User: The target is a nuclear transport factor 2 family protein from Microbacteriaceae.

Target sequence: MSTELHDLTARLAITSLLARIAHLADDGEVAEYLACFTADASWELKNGRGLDLAPQVRRGYDELAAGVHERRASGMQGPGSHTMHDISSIDIRVDGDTARATSYFRYYRSTDATPELVTMGRYDDEFTKTVDGWRMRRRVIRRD

Starting minibinder: DELKKKLKQVQKAKEEGEDDMILLNYSFMYSMDYLREQGLDVSKIDYKKAFEIVKDYYNNPDDNLVEKLKKLLQ

The predicted pose of the binder on its target:
């Protein structure tokens, strides 16, 4: 496969993966959401807006799973939560079987009524191509 | 102790008008991290009941948070 065709294919797969992660967070099954990540993936929520709150970090499958369950128990995502993660301004850089993306997100709640824009921020994401396709290996979240 | 320090920072952010749902999630994750740091396996915890314990603490802080969470794991 040519470098140009590989790069194009990777960009399409990563764009679809980003959309899939957002949909699965708000409406999907935990196992399907976690399948979007590598087993060694990390997820980090950085402290933003000058608040003195320690960052939240999850590393590896078990900690990622715990983070999903914690967010769902608090109503921040999951089926029936009426939340929406809207991803935009996606800037992808592919380097062989690894890639990076930066993007904006808008997070809404009460989408079944008068929607509320809860927060906005940025994703800094890393990906790797596995035998089963592209997976997210690292996500860093910065709330504005 | 580190959990108490982090939860005090959450209470400060609450007083400054930060969103309750976001702050409850911080409180919950900090509490679960603390239990893991104590060597406890929280992977099978009843997350809904654990969250209600954390929410009660968030709304009316006391000294029983960790005790209540540990009981839930038994």
């Amino acid at each position: 496969m040519s470098t140009e065709l590989h790069d194009l294919t990777a960009r399409l797969a990563i764009t679809s993966l980003l959309a899939r992660i957002a949909h699965l967070a708000d409406d999907g099954e935990v196992a399907e959401y976690l399948a979007c990540f590598t087993a060694d993936a990390s997820w980090e929520l950085k402290n933003g807006r000058g608040l003195d709150l320690a960052p939240q970090v999850r590393r590896g499958y078990d900690e990622l799973a715990a983070g999903v369950h914690e967010r769902r128990a608090s109503g921040m995502q999951g089926p029936g939560s009426h939340t929406m993660h809207d991803i935009s301004s996606i800037d992808i850089r592919v380097d062989g079987d690894t890639a990076r993306a930066t993007s904006y997100f808008r997070y809404y709640r009460s989408t079944d009524a008068t929607p509320e824009l809860v927060t906005m921020g940025r994703y800094d994401d890393e990906f790797t191509k596995t035998v089963d396709g592209w997976r997210m290996r690292r996500r860093v979240i910065r709330r504005d | 102790d580190e959990l108490k320090k982090k939860l005090k920072q959450v209470q400060k952010a609450k007083e400054e008008g930060e969103d309750d749902m976001i702050l409850l999630n911080y409180s919950f994750m900090y509490s679960m991290d603390y239990l893991r740091e104590q060597g406890l396996d929280v992977s099978k915890i009843d997350y809904k009941k654990a969250f209600e314990i954390v929410k009660d603490y968030y709304n009316n802080p006391d000294d029983n948070l960790v005790e209540k969470l540990k009981k839930l794991l038994q």

All structures and outcomes here are inferred from computational predictions, not measured.

The first trial gives the binder lysine in place of Glu16, which grazes target Leu51, and glutamine in place of Tyr26, which packs against target Leu45, Leu53 and Gln56. What happens?

Expert: The modelled interface improves, making this the current lead. Lys16 grazes target Gly50, Gln26 touches its surroundings lightly, and binder Ile22 gains target Thr119. An aromatic ring seems unnecessary at 26.

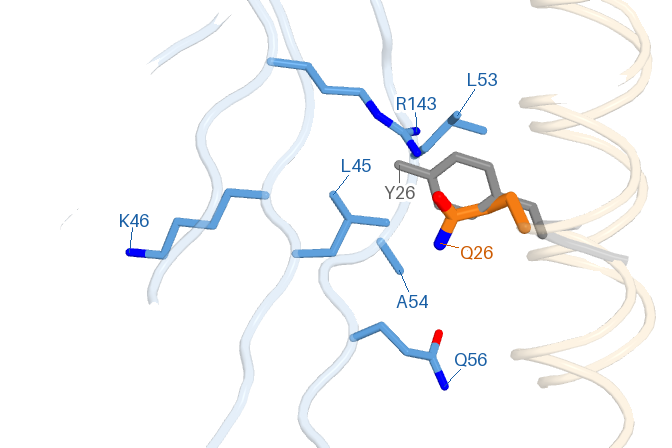
Glutamine (orange) in place of Tyr26 (gray), near target Leu45, Leu53 and Gln56 (blue). These views use one predicted model apiece and draw its polar contacts as dashes; the description keeps to bonds found in a majority of the models.

User: What about serine in place of Gln9, which brushes target Asp52 and Leu53, and leucine in place of Ile22, against target Val118 and Thr119?

Expert: The pair is predicted to boost binding and is kept. Ser9 hydrogen-bonds to target Asp52's backbone, Leu22 adds target Met76 and Arg143, and binder Gln26 hydrogen-bonds to target Asn47. Leucine may fill this largely nonpolar patch better, though either mutation could be responsible.

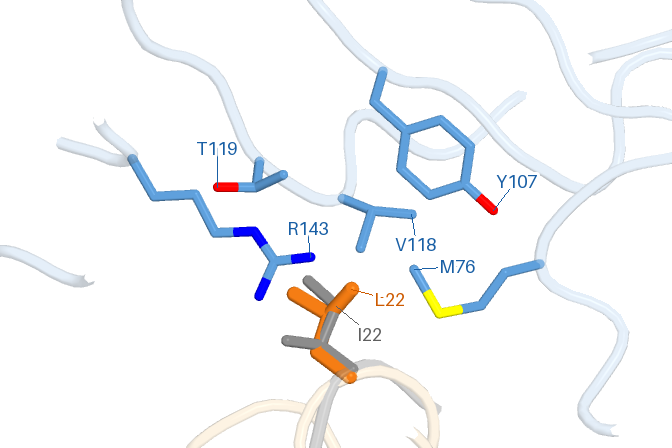
Leucine in place of Ile22, near target Met76, Val118 and Arg143.

User: Next come glycine in place of Ser9, isoleucine in place of Leu22, leucine in place of Arg36 and phenylalanine in place of Tyr47. Arg36 salt-bridges target Glu70, and Tyr47 contacts target His69 and Glu70.

Expert: This is a poorer predicted binder. Phe47 keeps its packing, but Ser9's hydrogen bond and the salt bridge disappear, and Ile22 holds only target Val118. No single loss can be blamed.

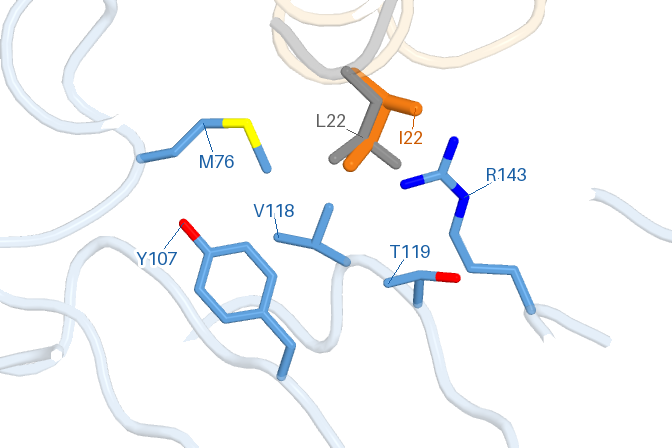
Isoleucine in place of Leu22, near target Val118 and Thr119.

User: And tyrosine in place of Phe28, against target Glu70, with leucine in place of Met29, against target Trp43, Gln56 and Arg58?

Expert: The modelled interface deteriorates sharply. Tyr28 stays on Glu70, but Leu29 loses Trp43 and Arg58, including a backbone hydrogen bond to the latter. Methionine's flexible reach may matter.

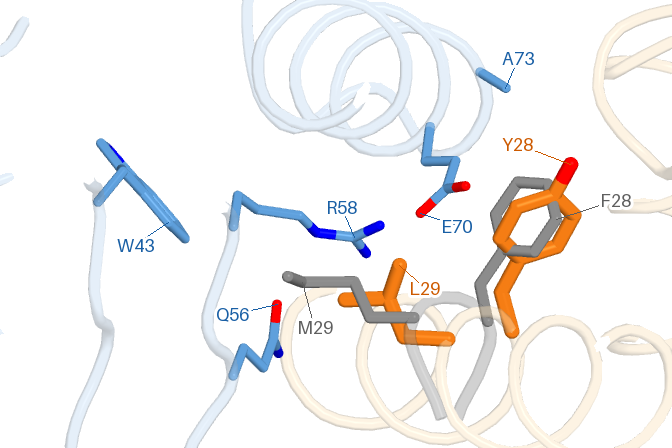
Tyrosine in place of Phe28 and leucine in place of Met29, near target Trp43, Arg58 and Glu70.

User: How about isoleucine in place of Leu22, on the target's Val118 patch, and asparagine in place of Gln26, which hydrogen-bonds to target Asn47?

Expert: Predicted binding diminishes. Asn26 bonds to target Asn47 and Gln56, but Ile22 misses target Met76, and binder Met29 loses its backbone bond to target Arg58. The shorter amide may subtly reseat helix 2.

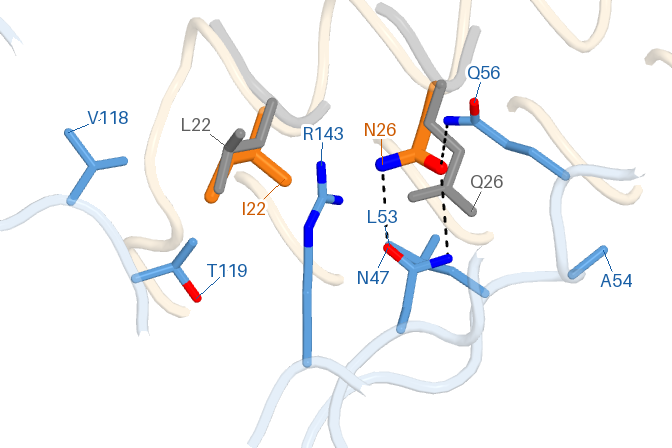
Isoleucine in place of Leu22 and asparagine in place of Gln26, near target Asn47, Gln56 and Val118.

User: Now take glycine in place of Glu18, leucine in place of Met21, threonine in place of Asn25 and threonine in place of Ser31. Glu18 contacts target Leu51, Met21 and Asn25 share target Met76, and Ser31 has no steady partner.

Expert: This better predicted binder becomes the current lead. Gly18 and Thr31 make no lasting contact. Leu21 adds target Ser74, while Thr25 hydrogen-bonds to that serine and packs against target Arg71, which binder Met29 now also reaches. Snugger packing there is a plausible cause, though no mutation is isolated.

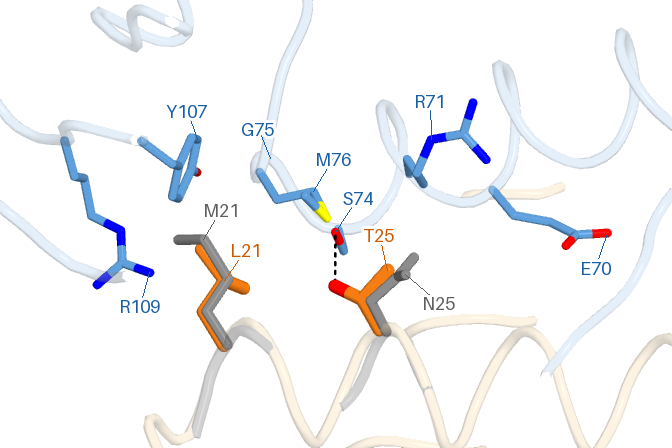
Leucine in place of Met21 and threonine in place of Asn25, near target Arg71, Ser74 and Met76.

User: What of tyrosine in place of Phe28, on target Glu70, and arginine in place of Tyr30, on target Ala54 and Gln56?

Expert: The modelled interface deteriorates. Tyr28 keeps its contact, and Arg30 preserves a hydrogen bond to Ala54's backbone but loses the packing, suggesting that the ring at 30 is useful.

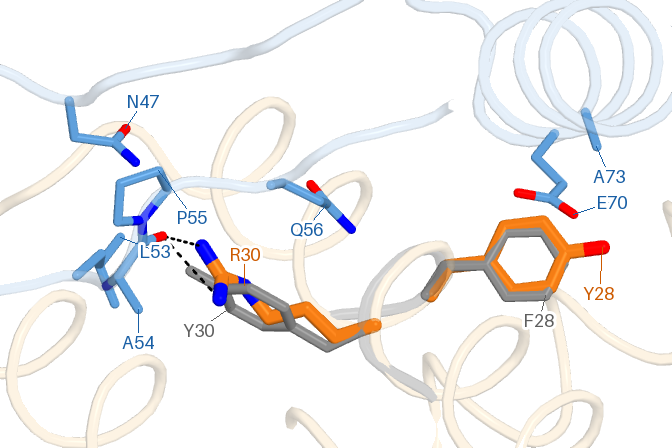
Tyrosine in place of Phe28 and arginine in place of Tyr30, near target Ala54, Gln56 and Glu70.

User: In helix 3, consider histidine in place of Tyr47, on target His69 and Glu70, and methionine in place of Phe51, on target Ala73 and Ser74.

Expert: Predicted binding is essentially unchanged, so the current lead stays. His47 contacts Glu70 and Ala73, and Met51 keeps both partners, apparently covering this surface adequately.

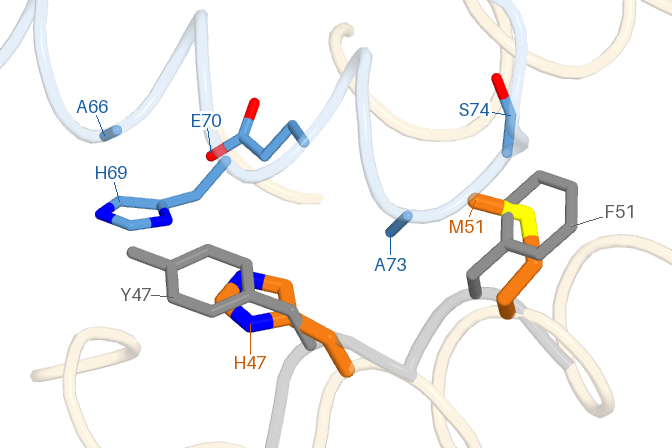
Histidine in place of Tyr47 and methionine in place of Phe51, near target Glu70, Ala73 and Ser74.

User: And phenylalanine in place of both Tyr47 and Lys48? The lysine hydrogen-bonds to target Ala73's backbone.

Expert: That is a much poorer predicted binder. Both rings pack, but Phe48 cannot make that hydrogen bond. Other variants lose it harmlessly, so stripping polar groups from this edge may matter more.

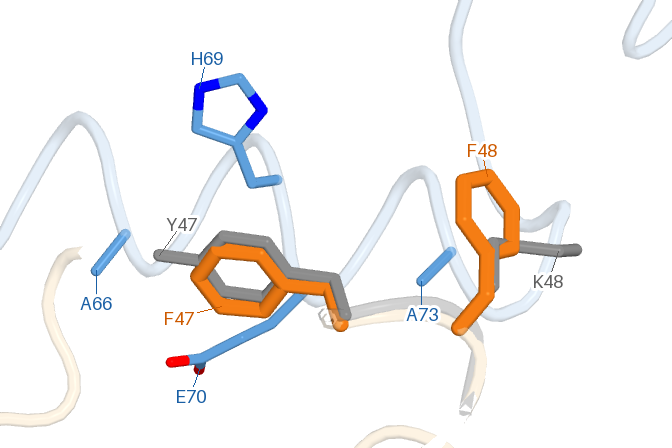
Phenylalanine in place of Tyr47 and Lys48, near target His69, Glu70 and Ala73.

User: What about leucine in place of both Met32 and Arg36, which contact target Glu70?

Expert: Predicted binding falls steeply. Leu32 still packs there, while Leu36 has no steady partner. Leucine may be ill suited to these charged surroundings, but the mutations cannot be separated.

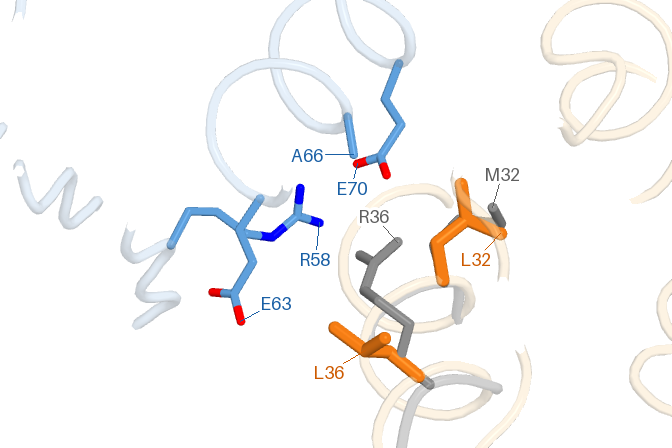
Leucine in place of Met32 and Arg36, near target Arg58 and Glu70.

User: Next are alanine in place of Val10, glutamate in place of Asp19, valine in place of Leu22 and threonine in place of Gln26. Val10 and Gln26 graze target Leu53, Asp19 salt-bridges target Arg109, and Leu22 covers the target's Val118 patch.

Expert: The modelled interface deteriorates badly. Thr26 makes a backbone hydrogen bond to target Gln56, but Glu19 loses steady contact and Val22 retains only target Arg143. Valine is probably too small for the patch.

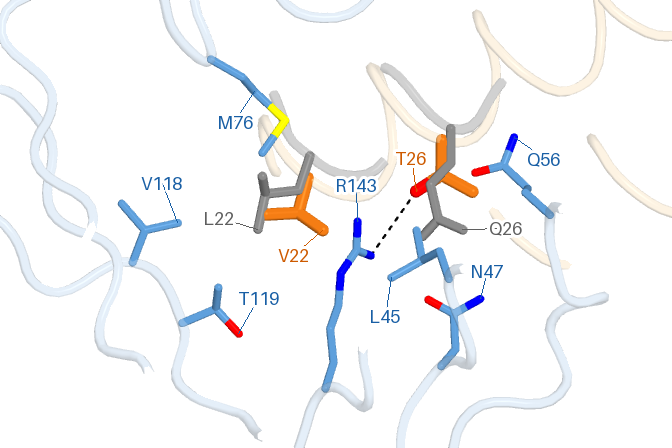
Valine in place of Leu22 and threonine in place of Gln26, near target Gln56, Val118 and Arg143.

User: And proline in place of Ala13, which brushes target Leu51 and Leu53, with leucine in place of Arg36, target Glu70's partner?

Expert: The pair is predicted to diminish binding greatly. The binder shifts position, neither new residue holds a contact, and binder Asp19 loses its salt bridge. Proline may distort helix 1.

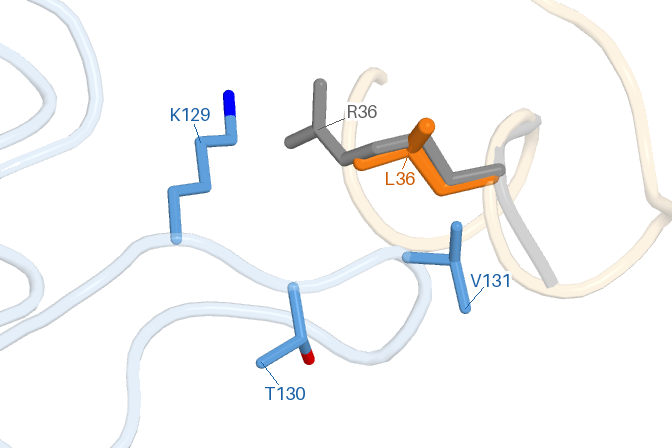
Leucine in place of Arg36, with the old binder laid onto the new pose, near target Lys129, Thr130 and Val131.

User: What about isoleucine in place of Leu22, on the target's Val118 patch, and alanine in place of the salt-bridging Arg36?

Expert: Predicted binding holds level, and the current lead remains. Ile22 keeps target Val118 and Arg143, while Ala36 touches nothing steadily. The salt bridge thus seems dispensable, and its loss alone cannot explain the Leu36 results.

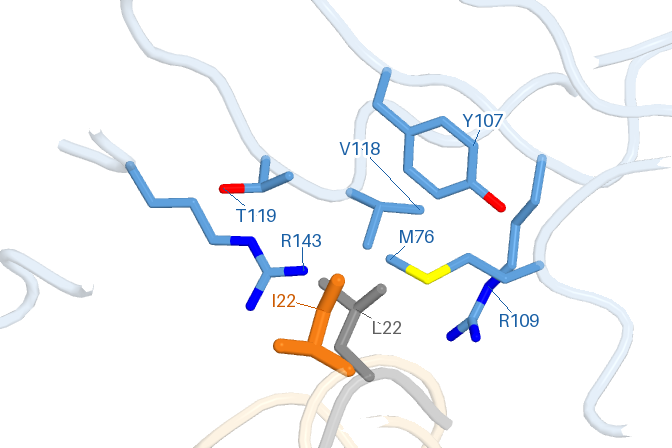
Isoleucine in place of Leu22, near target Val118 and Arg143.

User: How about asparagine in place of Asp19, paired with target Arg109 but near target Glu116, and arginine in place of Lys48, bonded to target Ala73?

Expert: The modelled interface is comparable, and neither mutation is kept. Arg48 only grazes Ala73. Asn19 hydrogen-bonds to Glu116, so relief from repulsion may offset the lost salt bridge.

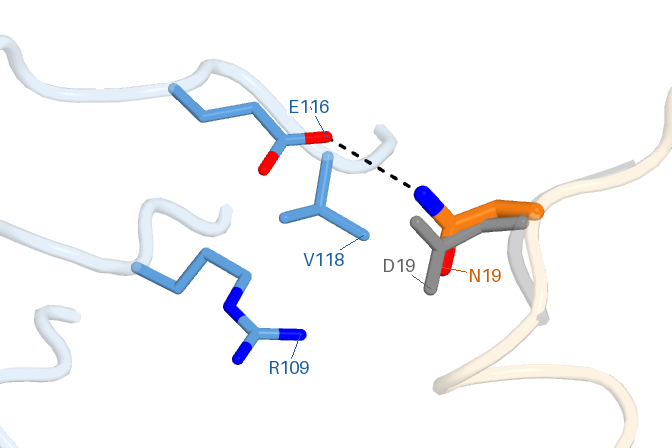
Asparagine in place of Asp19, near target Arg109 and Glu116.

User: Consider isoleucine in place of Met29, which spans target Trp43, Gln56, Glu70 and Arg71, and phenylalanine in place of Tyr47, on target His69 and Glu70.

Expert: A far poorer predicted binder results. Phe47 adds target Ala73, but Ile29 retains only Gln56. As with leucine, a shorter, branched chain seems unable to match methionine's reach.

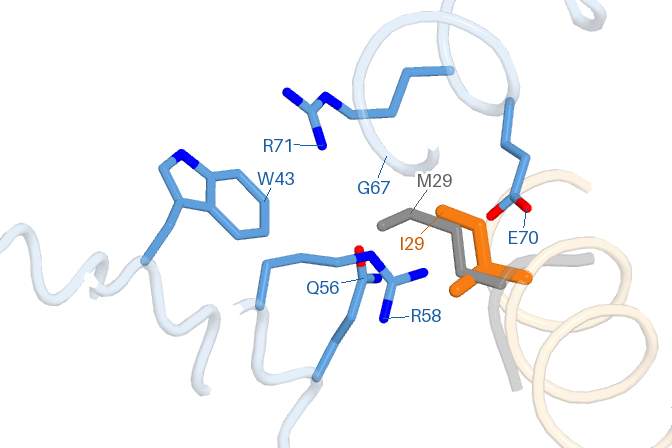
Isoleucine in place of Met29, near target Trp43, Gln56 and Arg71.

User: And histidine in place of Gln26, lightly touching target Leu45 and its neighbours, with tyrosine in place of Met32, on target Glu70?

Expert: Predicted binding diminishes. His26 packs against target Leu45 and Leu53 and hydrogen-bonds to target Arg143, while Tyr32 adds target Ala66. However, binder Thr25 loses target Arg71 and Ser74, perhaps because the rings displace helix 2.

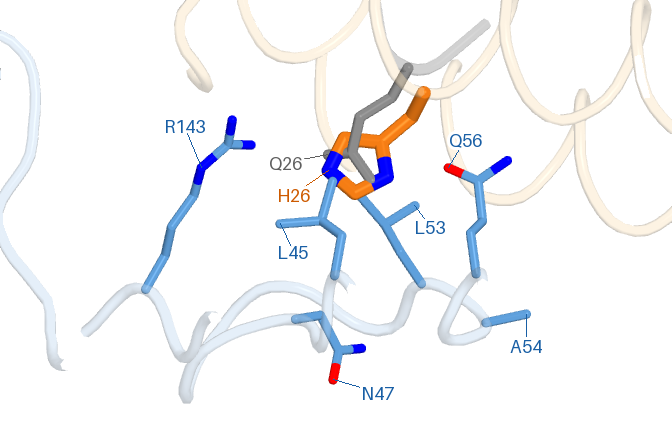
Histidine in place of Gln26, near target Leu45, Leu53 and Arg143.

User: What of tyrosine in place of Leu23, which grazes target Leu53, and arginine in place of Lys48, bonded to target Ala73?

Expert: The modelled interface neither gains nor loses appreciably, so the current lead stands. Both new residues touch the target only lightly, suggesting peripheral positions.

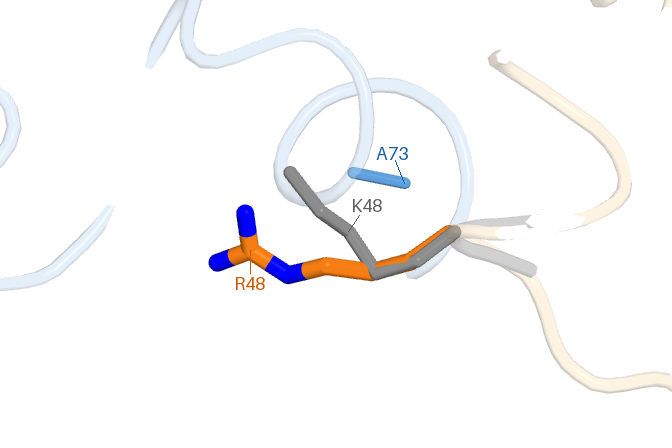
Arginine in place of Lys48, near target Ala73.

User: And leucine in place of Asp33, which salt-bridges target Arg58, with proline in place of Lys48, on target Ala73?

Expert: The modelled interface deteriorates. Leu33 packs against Arg58 without balancing its charge, and Pro48 loses contact and may strain helix 3.

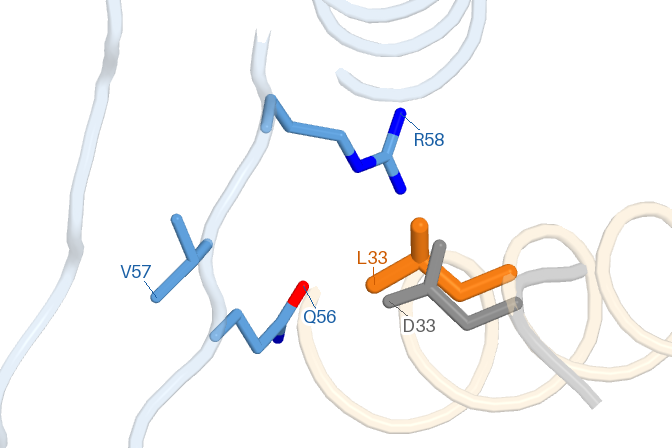
Leucine in place of Asp33, near target Arg58.

User: Which design is best overall, and what does this target want?

Expert: The best comes from the sixth trial and carries Ser9, Lys16, Gly18, Leu21, Leu22, Thr25, Gln26 and Thr31. It is a far better predicted binder than the start, with a confidently modelled interface.

Final sequence: DELKKKLKSVQKAKEKGGDDLLLLTQSFMYTMDYLREQGLDVSKIDYKKAFEIVKDYYNNPDDNLVEKLKKLLQ

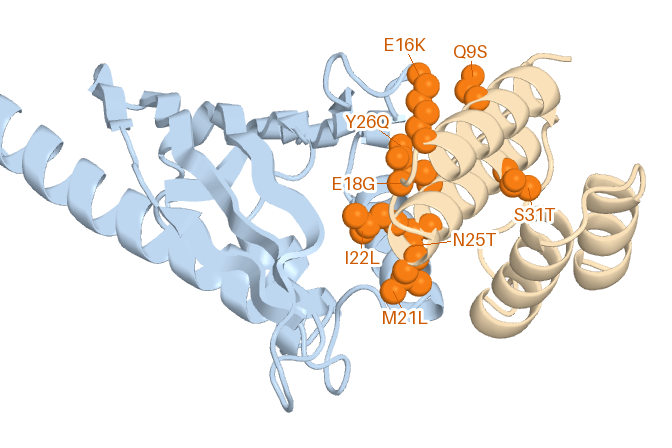
The final complex, with the target pale blue, the binder pale orange and changed side chains as orange spheres.

The predictions favor an interface carried by helix 2, although mutations always came in groups, leaving individual roles inferred. Binder position 29 wants methionine's long, flexible chain reaching target Trp43 and Arg71. Leucines at 21 and 22 cover the nonpolar surface around target Met76 and Val118, and threonine at 25 offers both packing and a hydrogen bond to target Ser74. Glutamine suits 26, tyrosine at 30 rests on target Ala54, and aspartate at 33 complements target Arg58. Binder Phe28 and Met32 pack against target Glu70, supported by helix 3, where 47 and 48 fare best with polar groups.

The salt bridges from 19 and 36 appear optional. The predictions argue against branched residues at 29, valine at 22, leucine at 36, phenylalanine at 47 and proline within the helices.